Side-chain substitutions in a minibinder against a MarR family regulator

The target was a MarR family winged helix-turn-helix transcriptional regulator from Actinomycetes: MTDLKQLFSDLVRLEIELYDALDRRLRDDFGLPLSRFELMQVIARTEACRVYDIVSRLSITVGGVSKAVDRMEALGYCVRRSNPDDRRSSIIELTPAGESLVAEAVPVVDTELGIRLGAALPARSLQQLSATIATLRTANANADISANSNAEGAAT

The starting design was a 64-residue minibinder: MVYGISEEEIRRKVAKYRAAYARAKAEAGVDPDDMESDSVEAPAPYRHLKYYEYLLDLHLQQQQ

Predicted complex (target, then binder):
Amino acid sequence: MTDLKQLFSDLVRLEIELYDALDRRLRDDFGLPLSRFELMQVIARTEACRVYDIVSRLSITVGGVSKAVDRMEALGYCVRRSNPDDRRSSIIELTPAGESLVAEAVPVVDTELGIRLGAALPARSLQQLSATIATLRTANANADISANSNAEGAAT
Amino acid sequence: MVYGISEEEIRRKVAKYRAAYARAKAEAGVDPDDMESDSVEAPAPYRHLKYYEYLLDLHLQQQQ
């Protein structure tokens, strides 16, 4: 019988350990906190990136994103410019220095994940783990949709 | 033990992640007068600290 509470604890601890490993590696190699790297990746991957887009992707408040962007701008990694489609918001873009930092950091992150996940398990086991996690994520997303529909219907 | 973790290890992790959370807030340039928002400054280090604090609390409850 699988102890689901133990399983949940192990999943949380694994995430913490992986996060810590990536954060330590990026700090050691680039002086770059993982959270800043994640922010920069959202900006790099989002066309016409607004503060709201970052809020949505990273689940942090508008004020906190604005302060993080201000700090990134002061460090020379991003700029804010006018949004021609909505003058109430700014578009955030990485500078060439920000683009270069992300480009240098990505392979280091890939290498660390290769060590922590890729080398720790046979390839078949890693593939099965990935498929199992995807199955669980899909099942939980469907459950959330059903719960939201019931709550919305009850309010109606 | 809680989930195979000793009290000594849990306390060591709490101390580690308390320090990591404080560092991450400082790196984010937290204004002392800013409204509190843990998801804003350092969401992952905050979550990590809170998890080990939860394990410590759970451990202490089991001793009762």

The site centred on a target helix whose nonpolar V12, I16 and Y19 lay among S9, R13, E15, D20, D23 and R27. It extended to S35, R36, the loop residues I60 and T61, and a helix bearing A68 and R71. The binder faced it with two helices, their connecting loop and an N-terminal tail. All structures and binding changes here were computational predictions, not experimental observations.

Each mutant was made from the running best and compared with it. Substitutions always refer to the binder.

A44I left predicted binding unchanged. In the binder's second helix, isoleucine rested against target Y19 just as alanine had, so the extra bulk found no new partner. Elsewhere, binder D34 lost its salt bridge to target K67. The starting design remained the running best.

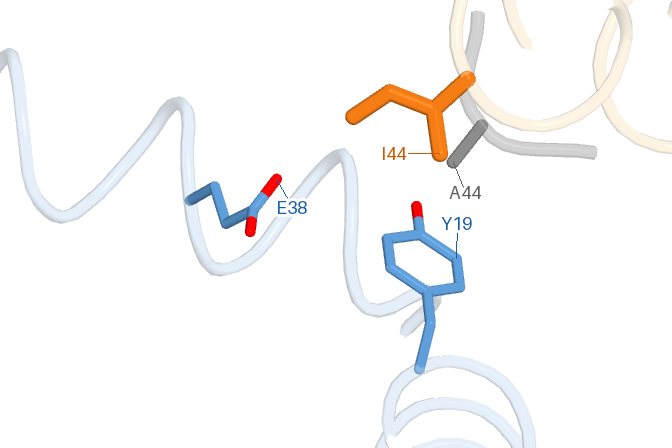
A44I near target Y19 and E38, with the old side chain in gray, the new one in orange and target residues in blue. These views use one predicted model apiece and draw its polar contacts as dashes; a bond that most other predictions lack is treated as absent in the text.

A20K improved predicted binding. The alanine, in the first helix, had made no lasting contact, whereas lysine formed a salt bridge with target D20. That pairing probably explained the gain, although binder R23 lost its bridge to target D23. Binder K16 also no longer sat near the like-charged target R24. This mutant became the running best.

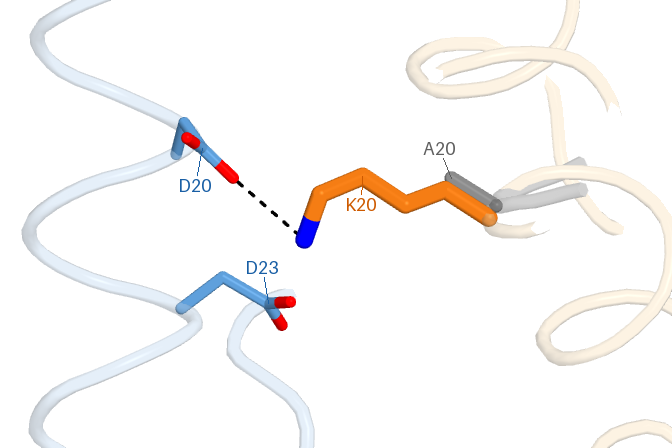
A20K with target D20 and D23.

E27H with A44M reduced predicted binding. Binder E27, in the first helix, had formed a salt bridge with target R27 and a backbone hydrogen bond to target R71. Histidine would replace that charge pairing poorly, but the mutant could not be placed reliably, leaving each substitution's role unknown.

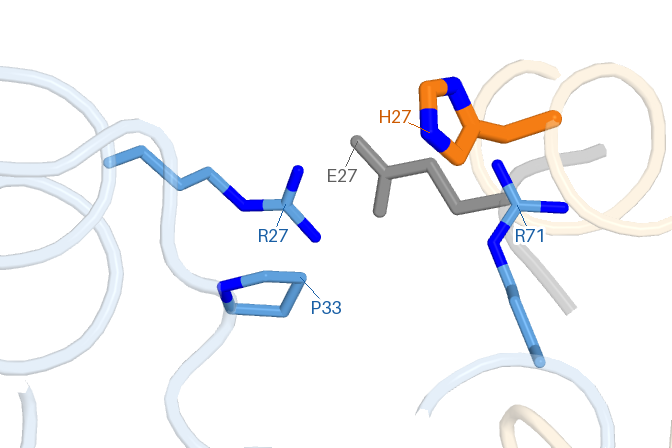
E27H with target R27, P33 and R71.

With Y3F and A28L, predicted binding was unchanged. In the tail, phenylalanine kept the tyrosine's contacts with target Q6 and S9, reached target K5 and made a backbone hydrogen bond to Q6. In the first helix, leucine met target A68, but the backbone hydrogen bonds from binder positions 27 and 28 to target R71 disappeared. Gains and losses may have cancelled, and the pair was not kept.

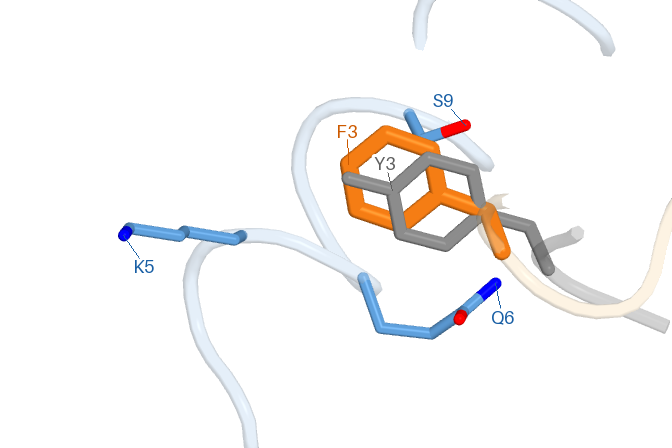
Y3F with target K5, Q6 and S9.

Pairing A28L with R47I reduced predicted binding. Leucine again traded the bond to target R71 for contact with A68. Binder R47, in the second helix, had only grazed target E15, and isoleucine engaged nothing. Losing a positive charge near that glutamate may have mattered, though R47I was not tested alone.

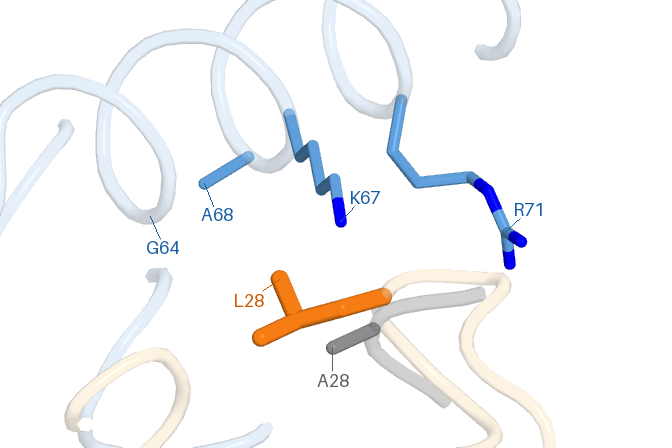
A28L with target G64, K67, A68 and R71.

D31A with D34E greatly improved predicted binding. Neither loop position held a consistent target contact just before or after the change, so direct contacts did not explain the result. Elsewhere, binder R23 regained target D23 and the backbone of binder E27 bonded to target R36, while binder V40 left target T61 and binder K16 returned to the vicinity of target R24. The loop may have settled differently. Both substitutions entered the running best.

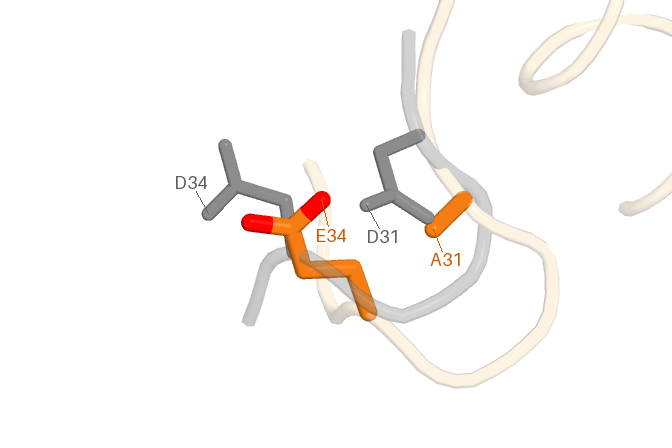
D34E and D31A, with no target residue close enough to draw.

R12A made no difference to predicted binding. Neither arginine nor alanine at this first-helix position engaged the target, and the substitution was set aside.

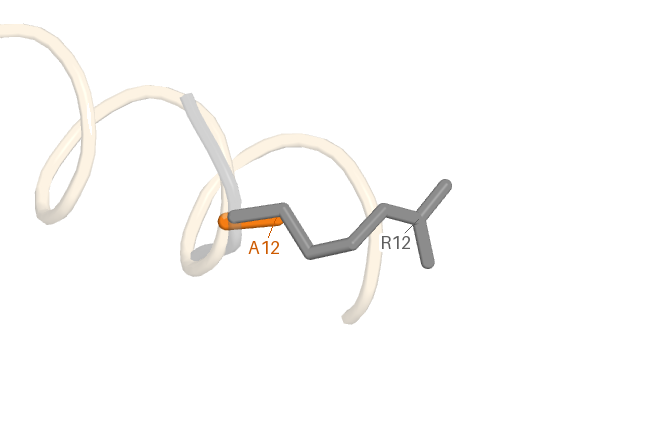
R12A, with no target residue close enough to draw.

K16N with D38Q was expected to hurt binding badly. Binder K16, in the first helix, had paired with target D20. Binder D38, in the loop, had nestled against target T61 and hydrogen-bonded to it and to the backbone of target G64. Both neutral amides lost these contacts, and binder E41 lost its bridge to target R71. New links, from binder Y17 to target D20 and binder E34 to target K67, apparently could not compensate.

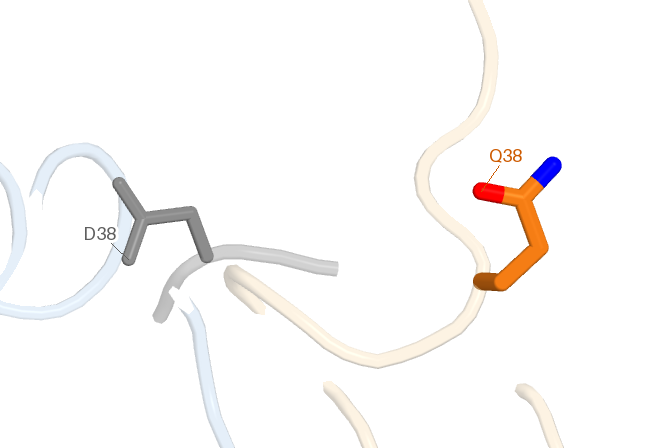
D38Q, with the old binder laid onto the new pose and no target residue close enough to draw.

Predicted binding also fell sharply with A44E and Y52F. Glutamate still touched target Y19 but brought a negative charge near target E38. Phenylalanine, in the second helix, stayed against target I16 but lacked the hydroxyl for tyrosine's hydrogen bond to target R13. Repulsion, the missing bond or both could have been responsible.

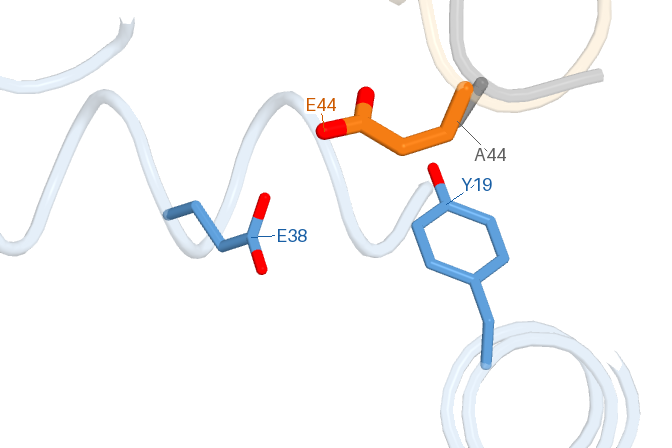
A44E with target Y19 and E38.

E27R with D38E greatly reduced predicted binding, and no dependable pose emerged. Arginine would face target R27 with a like charge where glutamate had formed a salt bridge. D38E preserved charge, but the longer side chain might not fit the hydrogen bonds at target T61 and G64.

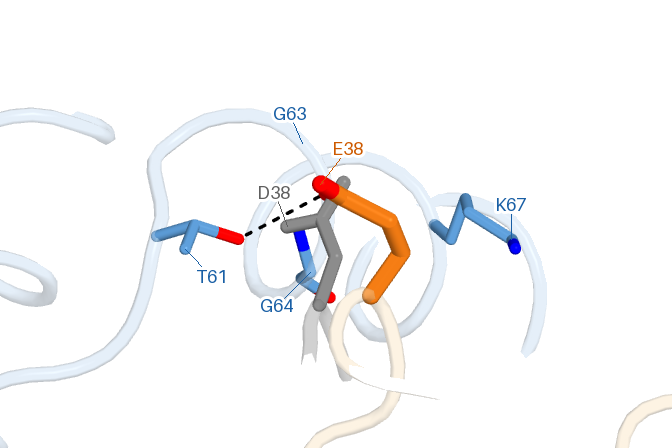
D38E with target T61, G63, G64 and K67.

E27Q with Y51E was expected to hurt considerably. Binder Y51, in the second helix, had covered target V12 and I16 and hydrogen-bonded to target S9. A carboxylate would suit that nonpolar patch poorly, and glutamine could not form a salt bridge with target R27. These were chemical inferences, since the mutant's placement was uncertain.

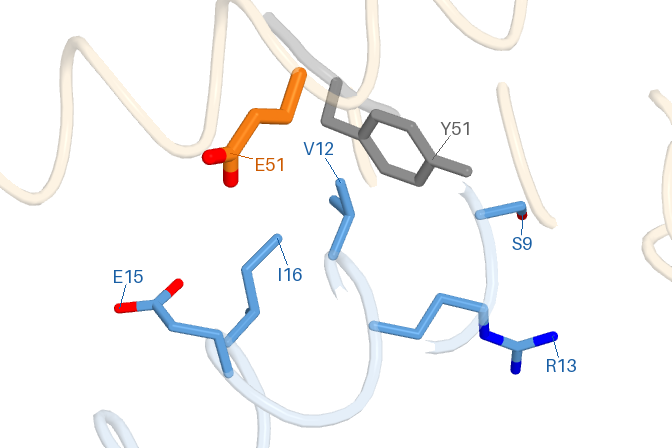
Y51E with target S9, V12, R13, E15 and I16.

Predicted binding was unchanged by M35E. This loop position stayed clear of the target with either side chain. Binder K16 moved away from target R24 without evident benefit, and the running best stood.

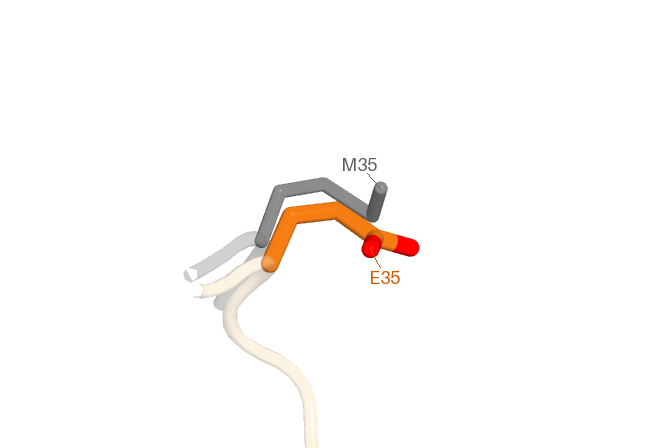
M35E, with no target residue close enough to draw.

A28I with R47L caused a large reduction in predicted binding. Like leucine before it, isoleucine reached target A68 and gave up the backbone bond to target R71, while L47 lost arginine's faint contact with target E15. The binder shifted, breaking the hydrogen bonds of its D38 and the salt bridge from its E9 to target R13. It gained contacts at target D20 and I60, evidently too little to make up the loss.

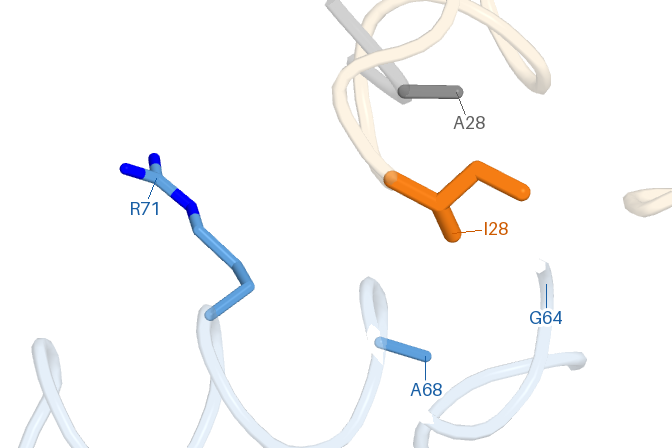
A28I with target G64, A68 and R71.

V40K with A44D was expected to hurt severely. Binder V40, in the second helix, had sat among target S35, I60, V65 and A68, a largely nonpolar setting ill suited to lysine. Aspartate at 44 might also have been repelled by target E38. With no reliable structure for the mutant, neither explanation could be checked.

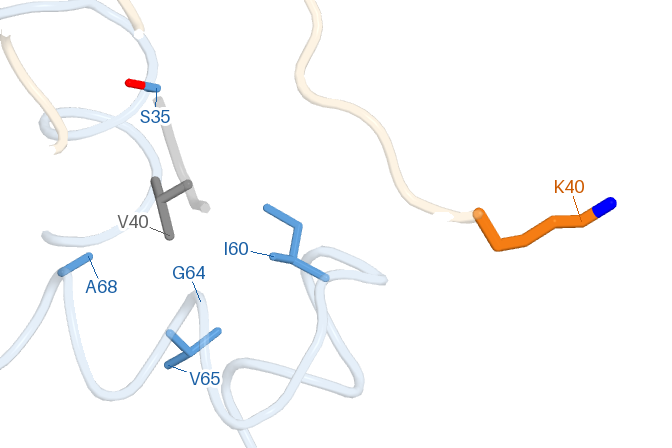
V40K laid onto the earlier design's pose, with target S35, I60, G64, V65 and A68.

For E41R with Y52M, predicted binding was much reduced. Binder E41, in the second helix, had formed salt bridges with target R36 and R71. Arginine lost them and lay against target S59 in a shifted pose, as might follow from reversing a charge between arginines. Methionine kept contact with target I16 but not the hydrogen bond to R13.

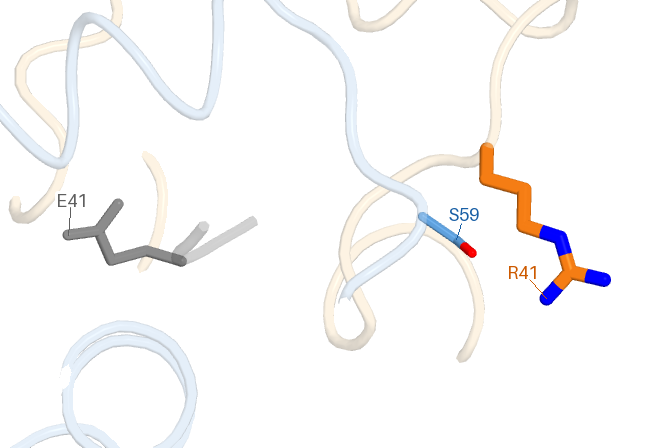
E41R with target S59, the old binder laid onto the new pose.

E9Q with A44K reduced predicted binding. Lysine stayed against target Y19 and gained a salt bridge to target E15, but glutamine, in the first helix, lost the bridge to target R13. The hydrogen bonds of binder A28 and D38 also vanished. A new salt bridge was thus no guarantee of a better design.

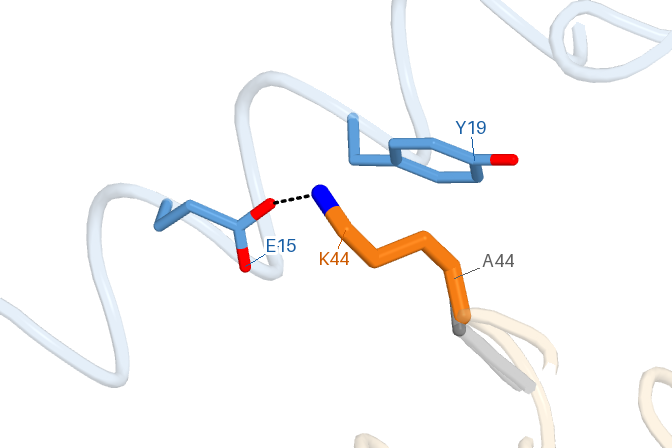
A44K with target E15 and Y19.

E9K with Y52F was likewise expected to hurt. Lysine could not pair with target R13, and phenylalanine touched R13 and I16 without hydrogen bonding. Binder R47 gained a bridge to target E15, but losing both polar links to R13, along with hydrogen bonds elsewhere, probably outweighed it.

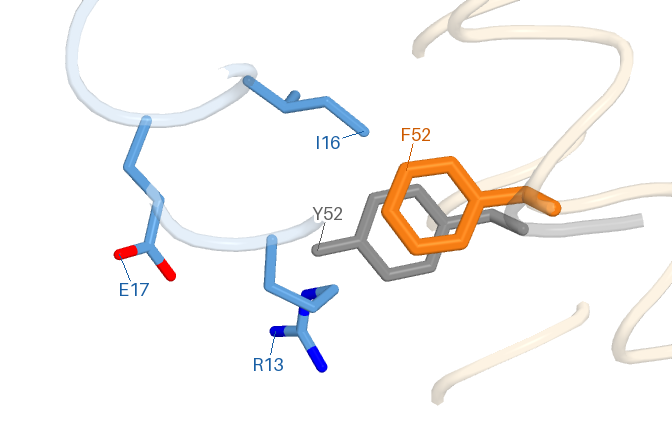
Y52F with target R13, I16 and E17.

A24G with P43A improved predicted binding. Position 24, in the first helix, made no contact either way, and A43, in the second, only brushed target I60, which proline had not been holding. Elsewhere, binder Y17 met and hydrogen-bonded to target D20, binder D38 bonded to the backbone of target T61, and binder K16 left target R24. The smaller residues may have let the helices settle better, though their separate effects were unknown. Both joined the running best.

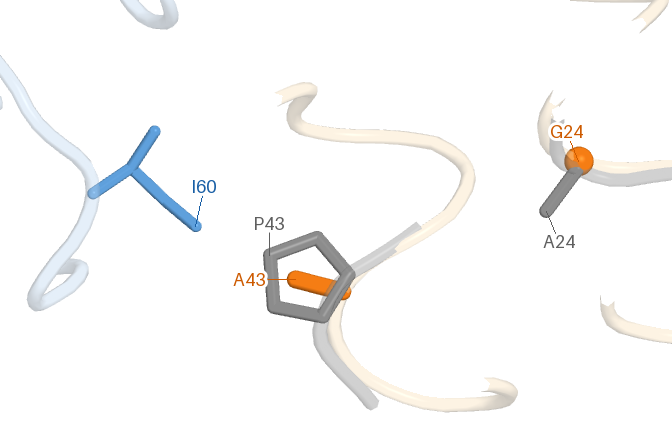
P43A and A24G with target I60.

Retested on this background, R12A again left predicted binding unchanged. The position still made no target contact, and arginine was retained.

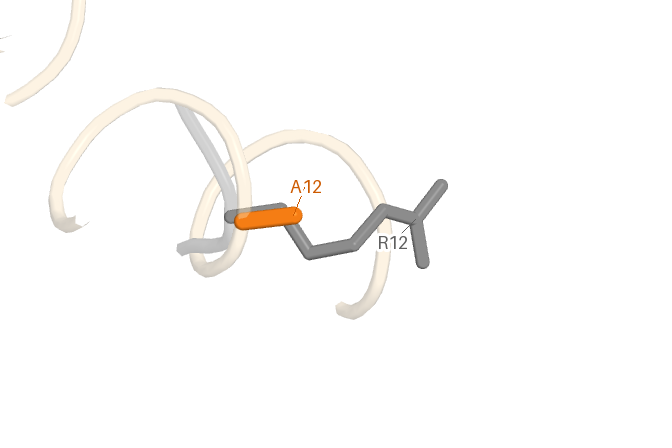
R12A, with no target residue close enough to draw.

The best design overall carried A20K, A24G, D31A, D34E and P43A. Its predicted binding was greatly improved over the start, and its interface was modelled with confidence: MVYGISEEEIRRKVAKYRAKYARGKAEAGVAPDEMESDSVEAAAPYRHLKYYEYLLDLHLQQQQ

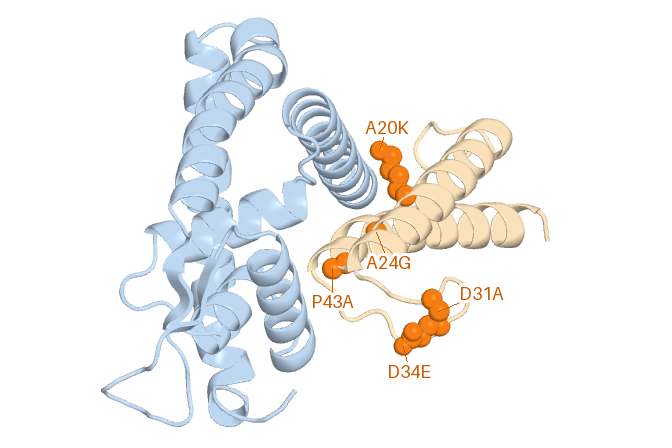
The final complex, with the target in pale blue, the binder in pale orange and side chains that differ from the start as orange spheres.

The predictions favored a binder that covered target V12, I16 and Y19 with rings, supplied by Y17, H48, Y51 and Y52, which also hydrogen-bonded to target D20, E15, S9 and R13, respectively. Around this core they favored complementary charges: binder K16 and K20 at target D20, binder R23 at target D23, and glutamates at binder 9, 27 and 41 facing target R13, R27 and the R36 and R71 pair. A short acid at binder 38 suited target T61, and valine at 40 suited the surface by target S35 and A68. Alanine sufficed at 28 and 44, and small residues at 24 and 43 did well together.

The changes to avoid appeared to be neutralizing or reversing the paired charges, lengthening D38, removing the Y52 hydroxyl, making R47 nonpolar, and putting charge at 40, 44 or 51. These cautions came from double mutants, so none was established for a single position. The largest predicted gain came from loop residues 31 and 34, which made positions just outside the interface worth exploring too.